# Reading a minibinder interface on peptidase M15

A glycine flanked by two leucines marks this site on the target, peptidase M15 from Comamonadaceae. It lies where a helix gives way to a loop, and having no side chain, it leaves the backbone open to approach.

Target sequence: MREFLYSEIAVQYGLRNVPDRELLDVAIEAGTQLCSQLLEPIQQQFGRIHVRSGYRSFEVNAAGVNRHNCAADNRGFHTWDHASEHHGVGATACISVPRISRQVLLGLVPYESIAWWIHDHLPAWSHLEFFATPEHSDEVCFNIGWLEKPLKTMTTWRGGPRALHKCLPSVEDRVKLSQTLVNACGV

Starting binder sequence: MYALVKMAIDTRIDVLGMSYSEAIAFIEEKIEVVEREARKADGDERRELESRVQAFKDVLGEVKARKAQ

Backbone model:
Amino acid sequence: MREFLYSEIAVQYGLRNVPDRELLDVAIEAGTQLCSQLLEPIQQQFGRIHVRSGYRSFEVNAAGVNRHNCAADNRGFHTWDHASEHHGVGATACISVPRISRQVLLGLVPYESIAWWIHDHLPAWSHLEFFATPEHSDEVCFNIGWLEKPLKTMTTWRGGPRALHKCLPSVEDRVKLSQTLVNACGV
Amino acid sequence: MYALVKMAIDTRIDVLGMSYSEAIAFIEEKIEVVEREARKADGDERRELESRVQAFKDVLGEVKARKAQ
Repeated sequence: MREFLYSEIAVQYGLRNVPDRELLDVAIEAGTQLCSQLLEPIQQQFGRIHVRSGYRSFEVNAAGVNRHNCAADNRGFHTWDHASEHHGVGATACISVPRISRQVLLGLVPYESIAWWIHDHLPAWSHLEFFATPEHSDEVCFNIGWLEKPLKTMTTWRGGPRALHKCLPSVEDRVKLSQTLVNACGV
Repeated sequence: MYALVKMAIDTRIDVLGMSYSEAIAFIEEKIEVVEREARKADGDERRELESRVQAFKDVLGEVKARKAQ
């Protein structure tokens, strides 16, 4: 939990980045589901994950909307102690998986393969969002989320915006891509 | 290494819809990247990266030949 409460935005603007006391157990439950259903299985298969961001308080998220790619009004679900109107309680983290990023950089693995693997192996996934990488970065960085009422959306900004969940490869092709991903990047 | 690189490139062409011209440009870019990483590395890691460079070069030649057909 502690590693999820760090926020560079909170430090930059001098803001408090902890869950509301009355909602602490809501945030803990959402974070537990994100970790147990999504992050831990990814780490077991592909090695150490790098958490880029986790929980953001409502104040920290609002400070980041226009300058740090934070979604307004908890639409990104990074404020784990605040339920959404239509999707309930949820949690999002922005992560990378260094072993996958390495093999994507070195040309062996298309970055989308982690989306297909999650789609087919981790039924609790709610949403993924792949960020465009800065020109000098080879990191494969994405939001991954759990929601009580899942969105079931996968989007990417890499190479221009695309709705990956609307263009899934065939089952046969996803199995091949997932096998390549596990062979190149698995532990 | 050749088998893994060939599978990776064939998948990009056959599954992800990459044209032969796009695949050639992709492979040429990856050769440069992997060569740069090899120069930073030593020992077994460097040897593996040099083997990967050679695999990309071999597949590049194959894709160029297929495009010329």

The binder has 69 residues in three helices, so every residue numbered above 100 belongs to the target. Each design is made from the best design so far and compared with it. All structures and outcomes are computed, and experiments might show something different.

## Design 1: Val5Lys/Phe26Leu/Val33Leu

The binder's Val5, in helix 1, grazes target Leu108. In helix 2, Phe26 brushes Gly107 and Val33 rests on Leu105. What does Val5Lys/Phe26Leu/Val33Leu do?

It ranks far lower than the starting design and is dropped. The binder cannot be placed reliably, so its new contacts are unknown. A charge near the nonpolar Leu108 may be unfavorable, but any of the mutations could be responsible.

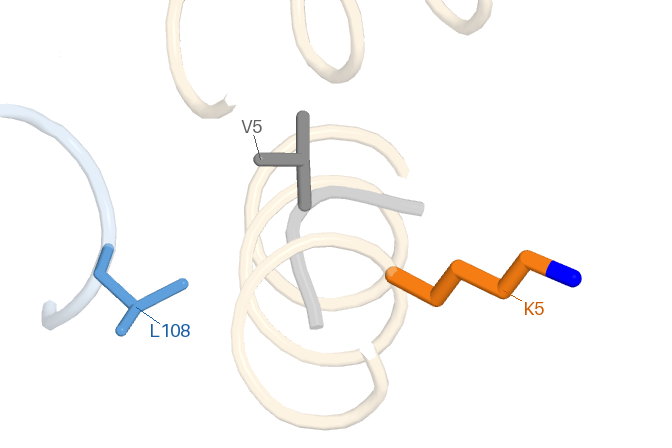
Val5Lys is overlaid on the starting pose near Leu108, with the old side chain gray, the new one orange and the target blue. Here and below, any dashes link polar atoms that lie close in one sampled model; the discussion ignores those that don't recur across predictions.

## Design 2: Leu4Phe/Ala8Tyr/Leu49Lys

In helix 1, Leu4 just reaches target Leu108 and Ala8 sits against it, while Leu49 in helix 3 meets Leu106. How does Leu4Phe/Ala8Tyr/Leu49Lys fare?

This is a much poorer predicted binder, with no dependable pose, and it is discarded. The rings may crowd the target loop, or lysine may suit Leu106 badly.

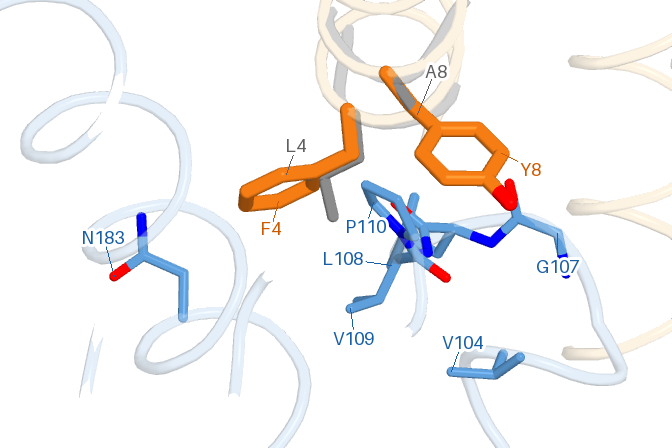
Ala8Tyr and Leu4Phe are laid onto the starting pose beside target Gly107, Leu108, Val109 and Pro110.

## Design 3: Val15Glu

Val15 in helix 1 lies against target Asp173. What follows from Val15Glu?

The mutation is predicted to be very harmful and is not kept. The binding position becomes uncertain, plausibly because glutamate brings a negative charge next to the aspartate.

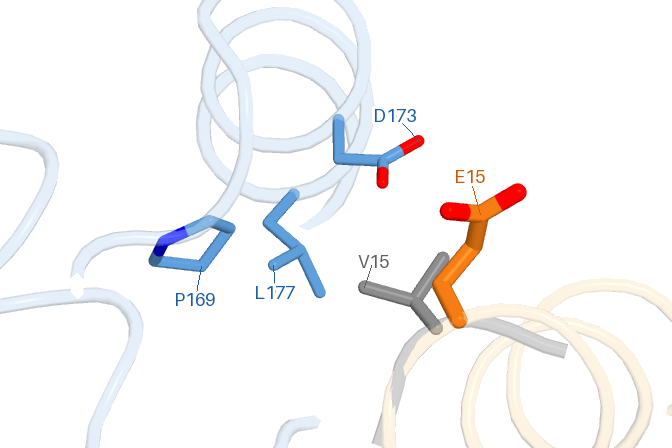
Val15Glu is superimposed on the starting pose with target Pro169, Asp173 and Leu177.

## Design 4: Val5Met/Glu45Asp/Arg52Asn

Val5 skims target Leu108. In helix 3, Glu45 forms a salt bridge with Arg102, and Arg52 hydrogen-bonds to Gln103 while leaning on Leu106. Where does Val5Met/Glu45Asp/Arg52Asn rank?

It ranks far below the starting design, which stays. No trustworthy pose emerges. Aspartate and asparagine may be too short to reach the old partners, though their effects cannot be separated from that of methionine.

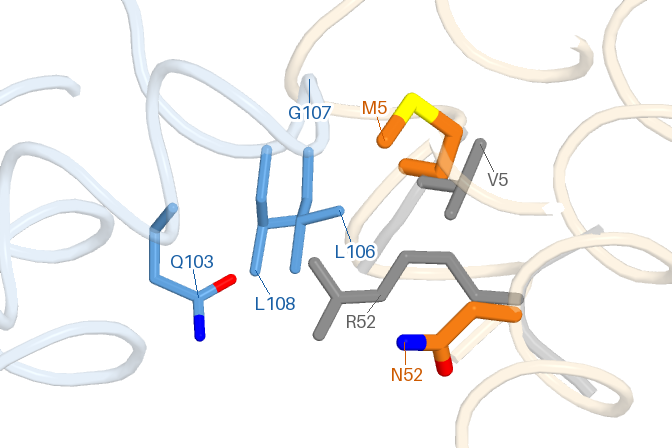
Arg52Asn and Val5Met are overlaid on the starting pose near target Gln103, Leu106 and Leu108.

## Design 5: Leu49Ile

Leu49 in helix 3 makes a nonpolar contact with target Leu106. Does Leu49Ile make a difference?

The modelled interaction gets much weaker, and leucine is retained. There is no reliable pose to inspect. Since isoleucine has the same size but branches closer to the backbone, shape or helix preference probably matters here.

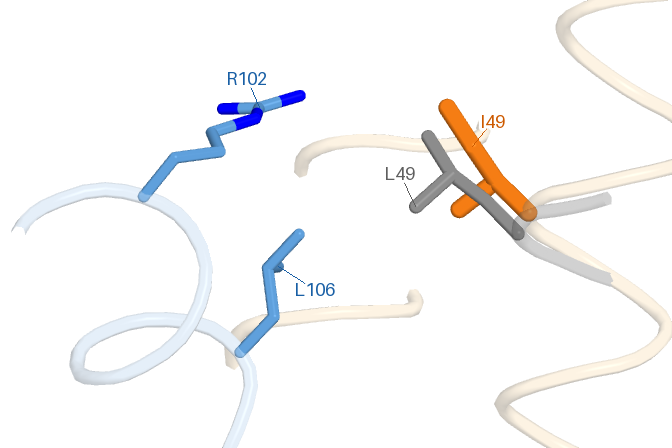
Leu49Ile is laid onto the starting pose beside target Arg102 and Leu106.

## Design 6: Leu4Ala/Glu37Asp/Leu49Lys

Leu4 lightly touches target Leu108. Glu37 in helix 2 forms a salt bridge with Arg102 and, like Leu49, contacts Leu106. What is the effect of Leu4Ala/Glu37Asp/Leu49Lys?

The design ranks far lower and is set aside, its placement unresolved. A shorter acid may miss Arg102, and Lys49 may bring an unwelcome positive charge near it, but neither effect is isolated.

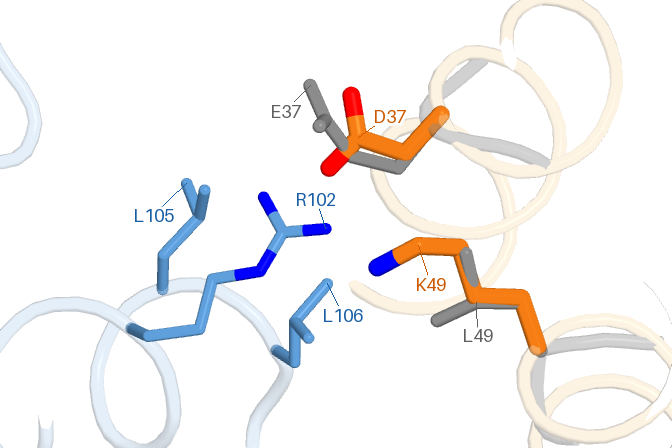
Glu37Asp and Leu49Lys are superimposed on the starting pose with target Arg102, Leu105 and Leu106.

## Design 7: Arg12Phe

Arg12 in helix 1 hydrogen-bonds to the backbone of target Val109 and lies along Pro110. How does Arg12Phe compare?

A much poorer predicted binder results, so arginine stays. The pose is uncertain, but a likely cause is that phenylalanine's side chain cannot donate a hydrogen bond to the loop.

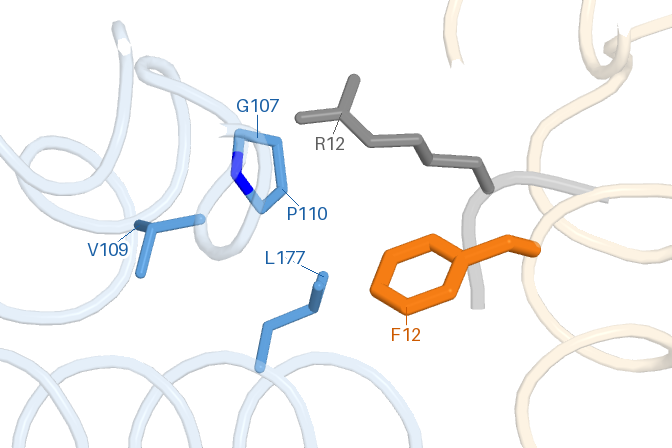
Arg12Phe is overlaid on the starting pose near target Gly107, Val109, Pro110 and Leu177.

## Design 8: Val15Tyr/Lys30Ile/Val34Ala

Val15 touches target Asp173. In helix 2, Lys30 hydrogen-bonds to the Leu105 backbone and rests on Gly107, while Val34 meets Leu106. What happens with Val15Tyr/Lys30Ile/Val34Ala?

The combination is predicted to be very harmful, leaving the starting design in place. It has no convincing pose. Losing lysine's hydrogen bond, trimming the Leu106 contact and adding bulk at position 15 could each contribute.

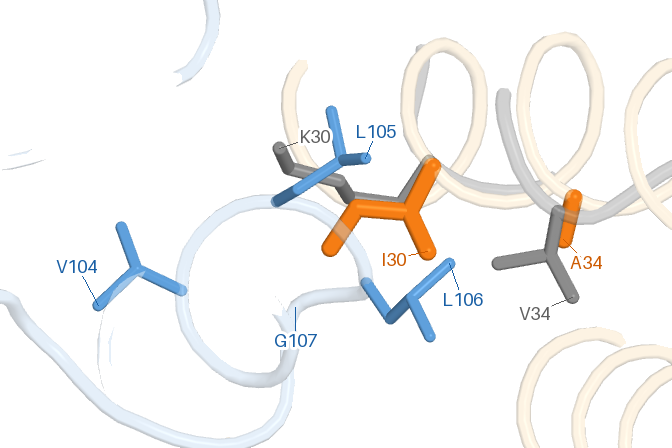
Lys30Ile and Val34Ala are laid onto the starting pose beside target Leu105, Leu106 and Gly107.

## Design 9: Arg52Ile

Arg52 in helix 3 hydrogen-bonds to target Gln103 and contacts Leu106. What does Arg52Ile do?

It ranks far higher and becomes the best design so far. Ile52 only grazes Leu106 and Leu108, and the hydrogen bond is gone. Elsewhere, binder Leu16 gains contact with Trp116, while Glu37 loses Leu106.

A compact nonpolar residue may suit these leucines better than a long, charged one, although the contacts alone do not explain so large a gain.

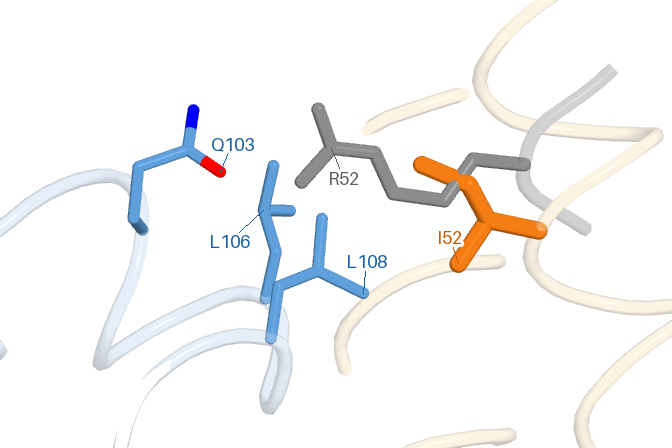
Arg52Ile is shown with target Gln103, Leu106 and Leu108.

## Design 10: Leu49Gly

With Ile52 carried forward, Leu49 still sits against target Leu106. How does Leu49Gly fare?

The modelled interaction becomes far weaker, and the mutation is dropped. Gly49 makes no lasting target contact, and Leu16 loses Trp116. Glycine removes nonpolar surface and may loosen helix 3. Together with the isoleucine result, this suggests a specific preference for leucine.

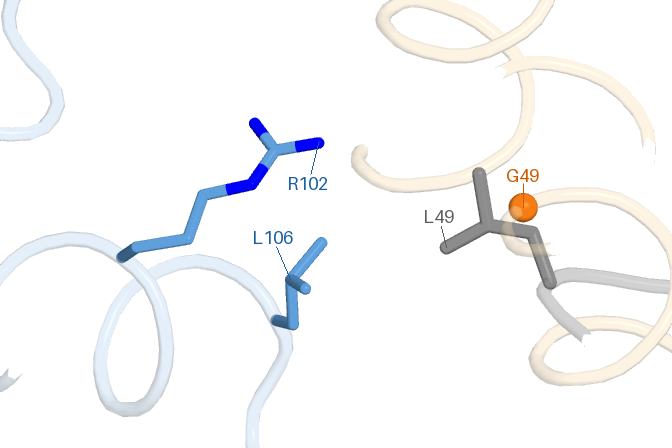
Leu49Gly appears beside target Arg102 and Leu106.

## Design 11: Thr11Phe

Thr11 in helix 1 rests on target Leu177. Where does Thr11Phe rank?

It ranks lower than the Arg52Ile design and is not kept. Phe11 touches Asp173 as well as Leu177, and Ile52 settles against Leu108, but Leu16 loses Trp116. The ring may be too bulky to fit without shifting helix 1.

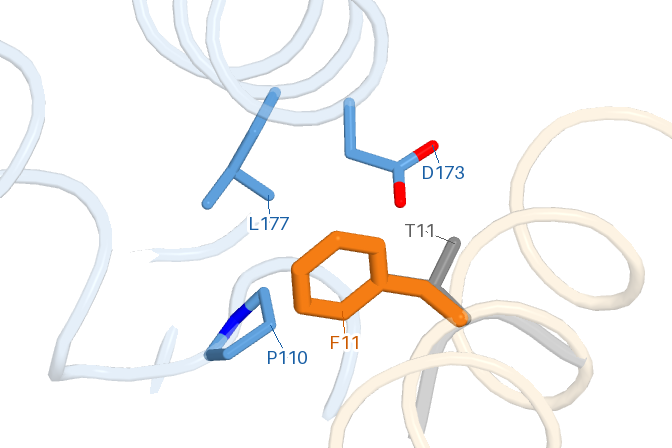
Thr11Phe is shown among target Pro110, Asp173 and Leu177.

## Design 12: Met7Gln/Thr11Val/Phe56Tyr

In helix 1, Met7 brushes target Lys176 and Thr180, and Thr11 meets Leu177. Phe56 in helix 3 lies against Gly107. What comes of Met7Gln/Thr11Val/Phe56Tyr?

This is a better predicted binder, and all three mutations join Ile52 in the best design so far. Gln7 contacts Thr180 and hydrogen-bonds to Asn183. Val11 nestles among Pro110, Lys176, Leu177 and Thr180, and Tyr56 hydrogen-bonds to the backbone of Leu106 and Gly107. Elsewhere on the binder, Leu4 gains Asn183, Val15 trades Pro169 for Lys176 and Leu177, and Leu16 loses Trp116.

Valine adds nonpolar surface at threonine's size, while glutamine and tyrosine add hydrogen-bonding groups. Each could help, but none can be credited alone.

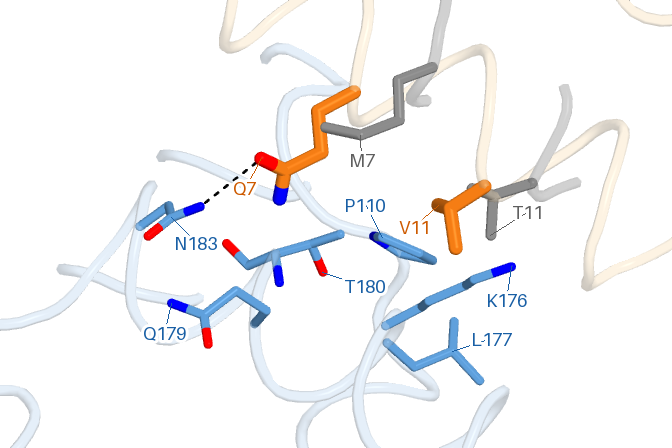
Thr11Val and Met7Gln appear with target Pro110, Lys176, Leu177, Thr180 and Asn183.

## Design 13: Leu16Phe

Leu16 in helix 1 now contacts target Pro110 and Leu177. What is the effect of Leu16Phe?

The mutation is predicted to be harmful, so leucine remains. Phe16 keeps Pro110 and reaches Glu112 and Trp116 but leaves Leu177. Val15 regains Pro169, while Leu4 loses Asn183 and Gln7 loses both Thr180 and its hydrogen bond to Asn183. Fitting the ring at one end of helix 1 may pull the other end away.

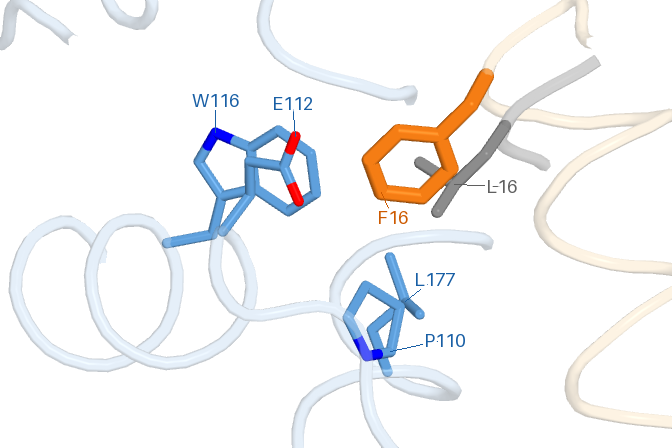
Leu16Phe is shown with target Pro110, Glu112, Trp116 and Leu177.

## Design 14: Tyr56Gln

Tyr56 in helix 3 hydrogen-bonds to the target backbone at Leu106 and Gly107. How does Tyr56Gln compare?

The modelled interaction gets weaker, and tyrosine is kept. Gln56 bonds to the Leu106 backbone but not to Gly107. Binder Lys30 gains a bond to the Val104 backbone and packing against Leu105. However, Arg12 loses its bond to the Gly107 backbone, Val15 loses Lys176, and Glu37 no longer lies snugly against Arg102. A rigid ring may hold a polar group against this loop better than a flexible chain does.

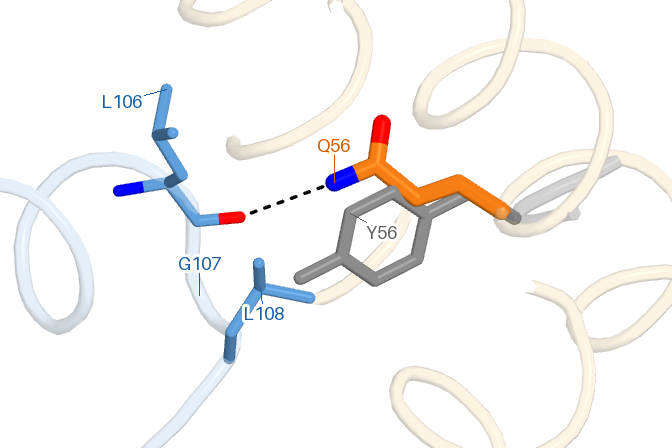
Tyr56Gln appears beside target Leu106, Gly107 and Leu108.

## Design 15: Leu4Ile/Arg12Phe/Lys30Arg

Leu4 touches target Asn183. Arg12 hydrogen-bonds to the backbone of Gly107 and Val109 and lies along Pro110, while Lys30 bonds to the Leu105 backbone and meets Gly107. What does Leu4Ile/Arg12Phe/Lys30Arg do?

The design ranks far lower and is discarded. Ile4 contacts Leu108, Arg30 preserves lysine's contacts, and Phe12 rests on Val109 and Pro110 without hydrogen bonds. Binder Phe26 gains Gly107, but Gln7 loses Thr180 and Asn183, and Val15 loses Lys176. Arg12Phe is the likeliest cause, since it is predicted to be very harmful alone in design 7, though the others may contribute.

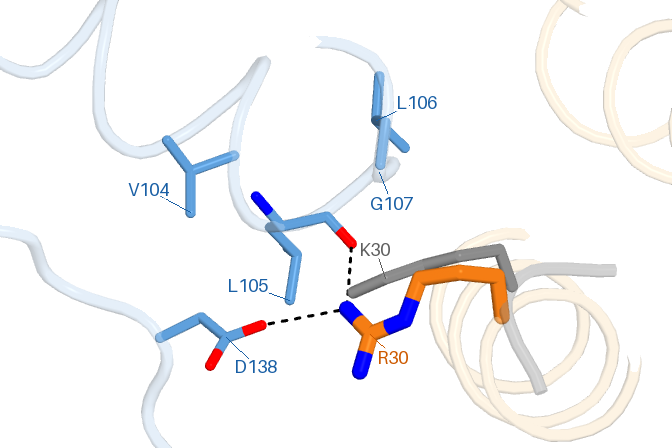
Lys30Arg is shown with target Val104, Leu105, Leu106, Gly107 and Asp138.

## What this target wants from a binder

The best design overall is design 12, carrying Met7Gln/Thr11Val/Arg52Ile/Phe56Tyr. It ranks far higher than the start, and its interface is predicted with confidence.

Final binder sequence: MYALVKQAIDVRIDVLGMSYSEAIAFIEEKIEVVEREARKADGDERRELESIVQAYKDVLGEVKARKAQ

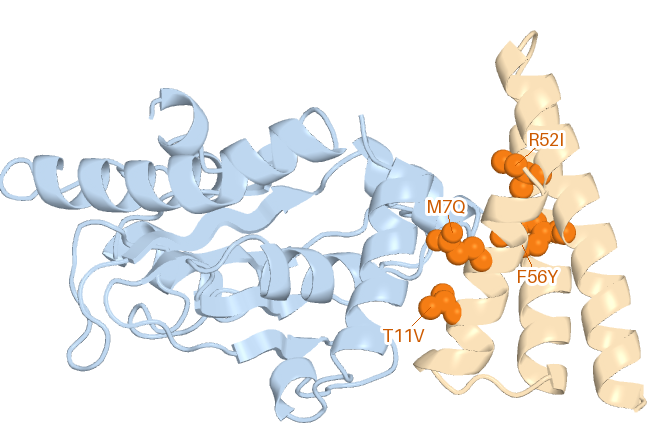
The final complex shows the target in pale blue and the binder in pale orange, with side chains that differ from the start as orange spheres.

The predictions favor hydrogen bonds to the target backbone from Leu105 to Val109, supplied by binder Arg12, Lys30 and Tyr56. Around these, they favor nonpolar side chains against the target's leucines: Val33 on Leu105, Val34 and Leu49 on Leu106, and Ala8 and Ile52 on Leu108. Isoleucine at position 52 is the clearest single gain. The acids Glu37 and Glu45 pair with target Arg102.

Along helix 1, the favored design sets modestly sized Val11, Val15 and Leu16 against the surface around target Pro110 and Leu177, with polar Gln7 reaching Asn183. Gln7 and Val11 are supported only as part of a combination.

The predictions argue against phenylalanine at binder positions 11, 12 and 16, glutamate at 15, glutamine in place of Tyr56, and replacing Leu49, even with isoleucine. Shortening Glu37 or Glu45 also calls for caution, though both changes are tried only alongside other mutations.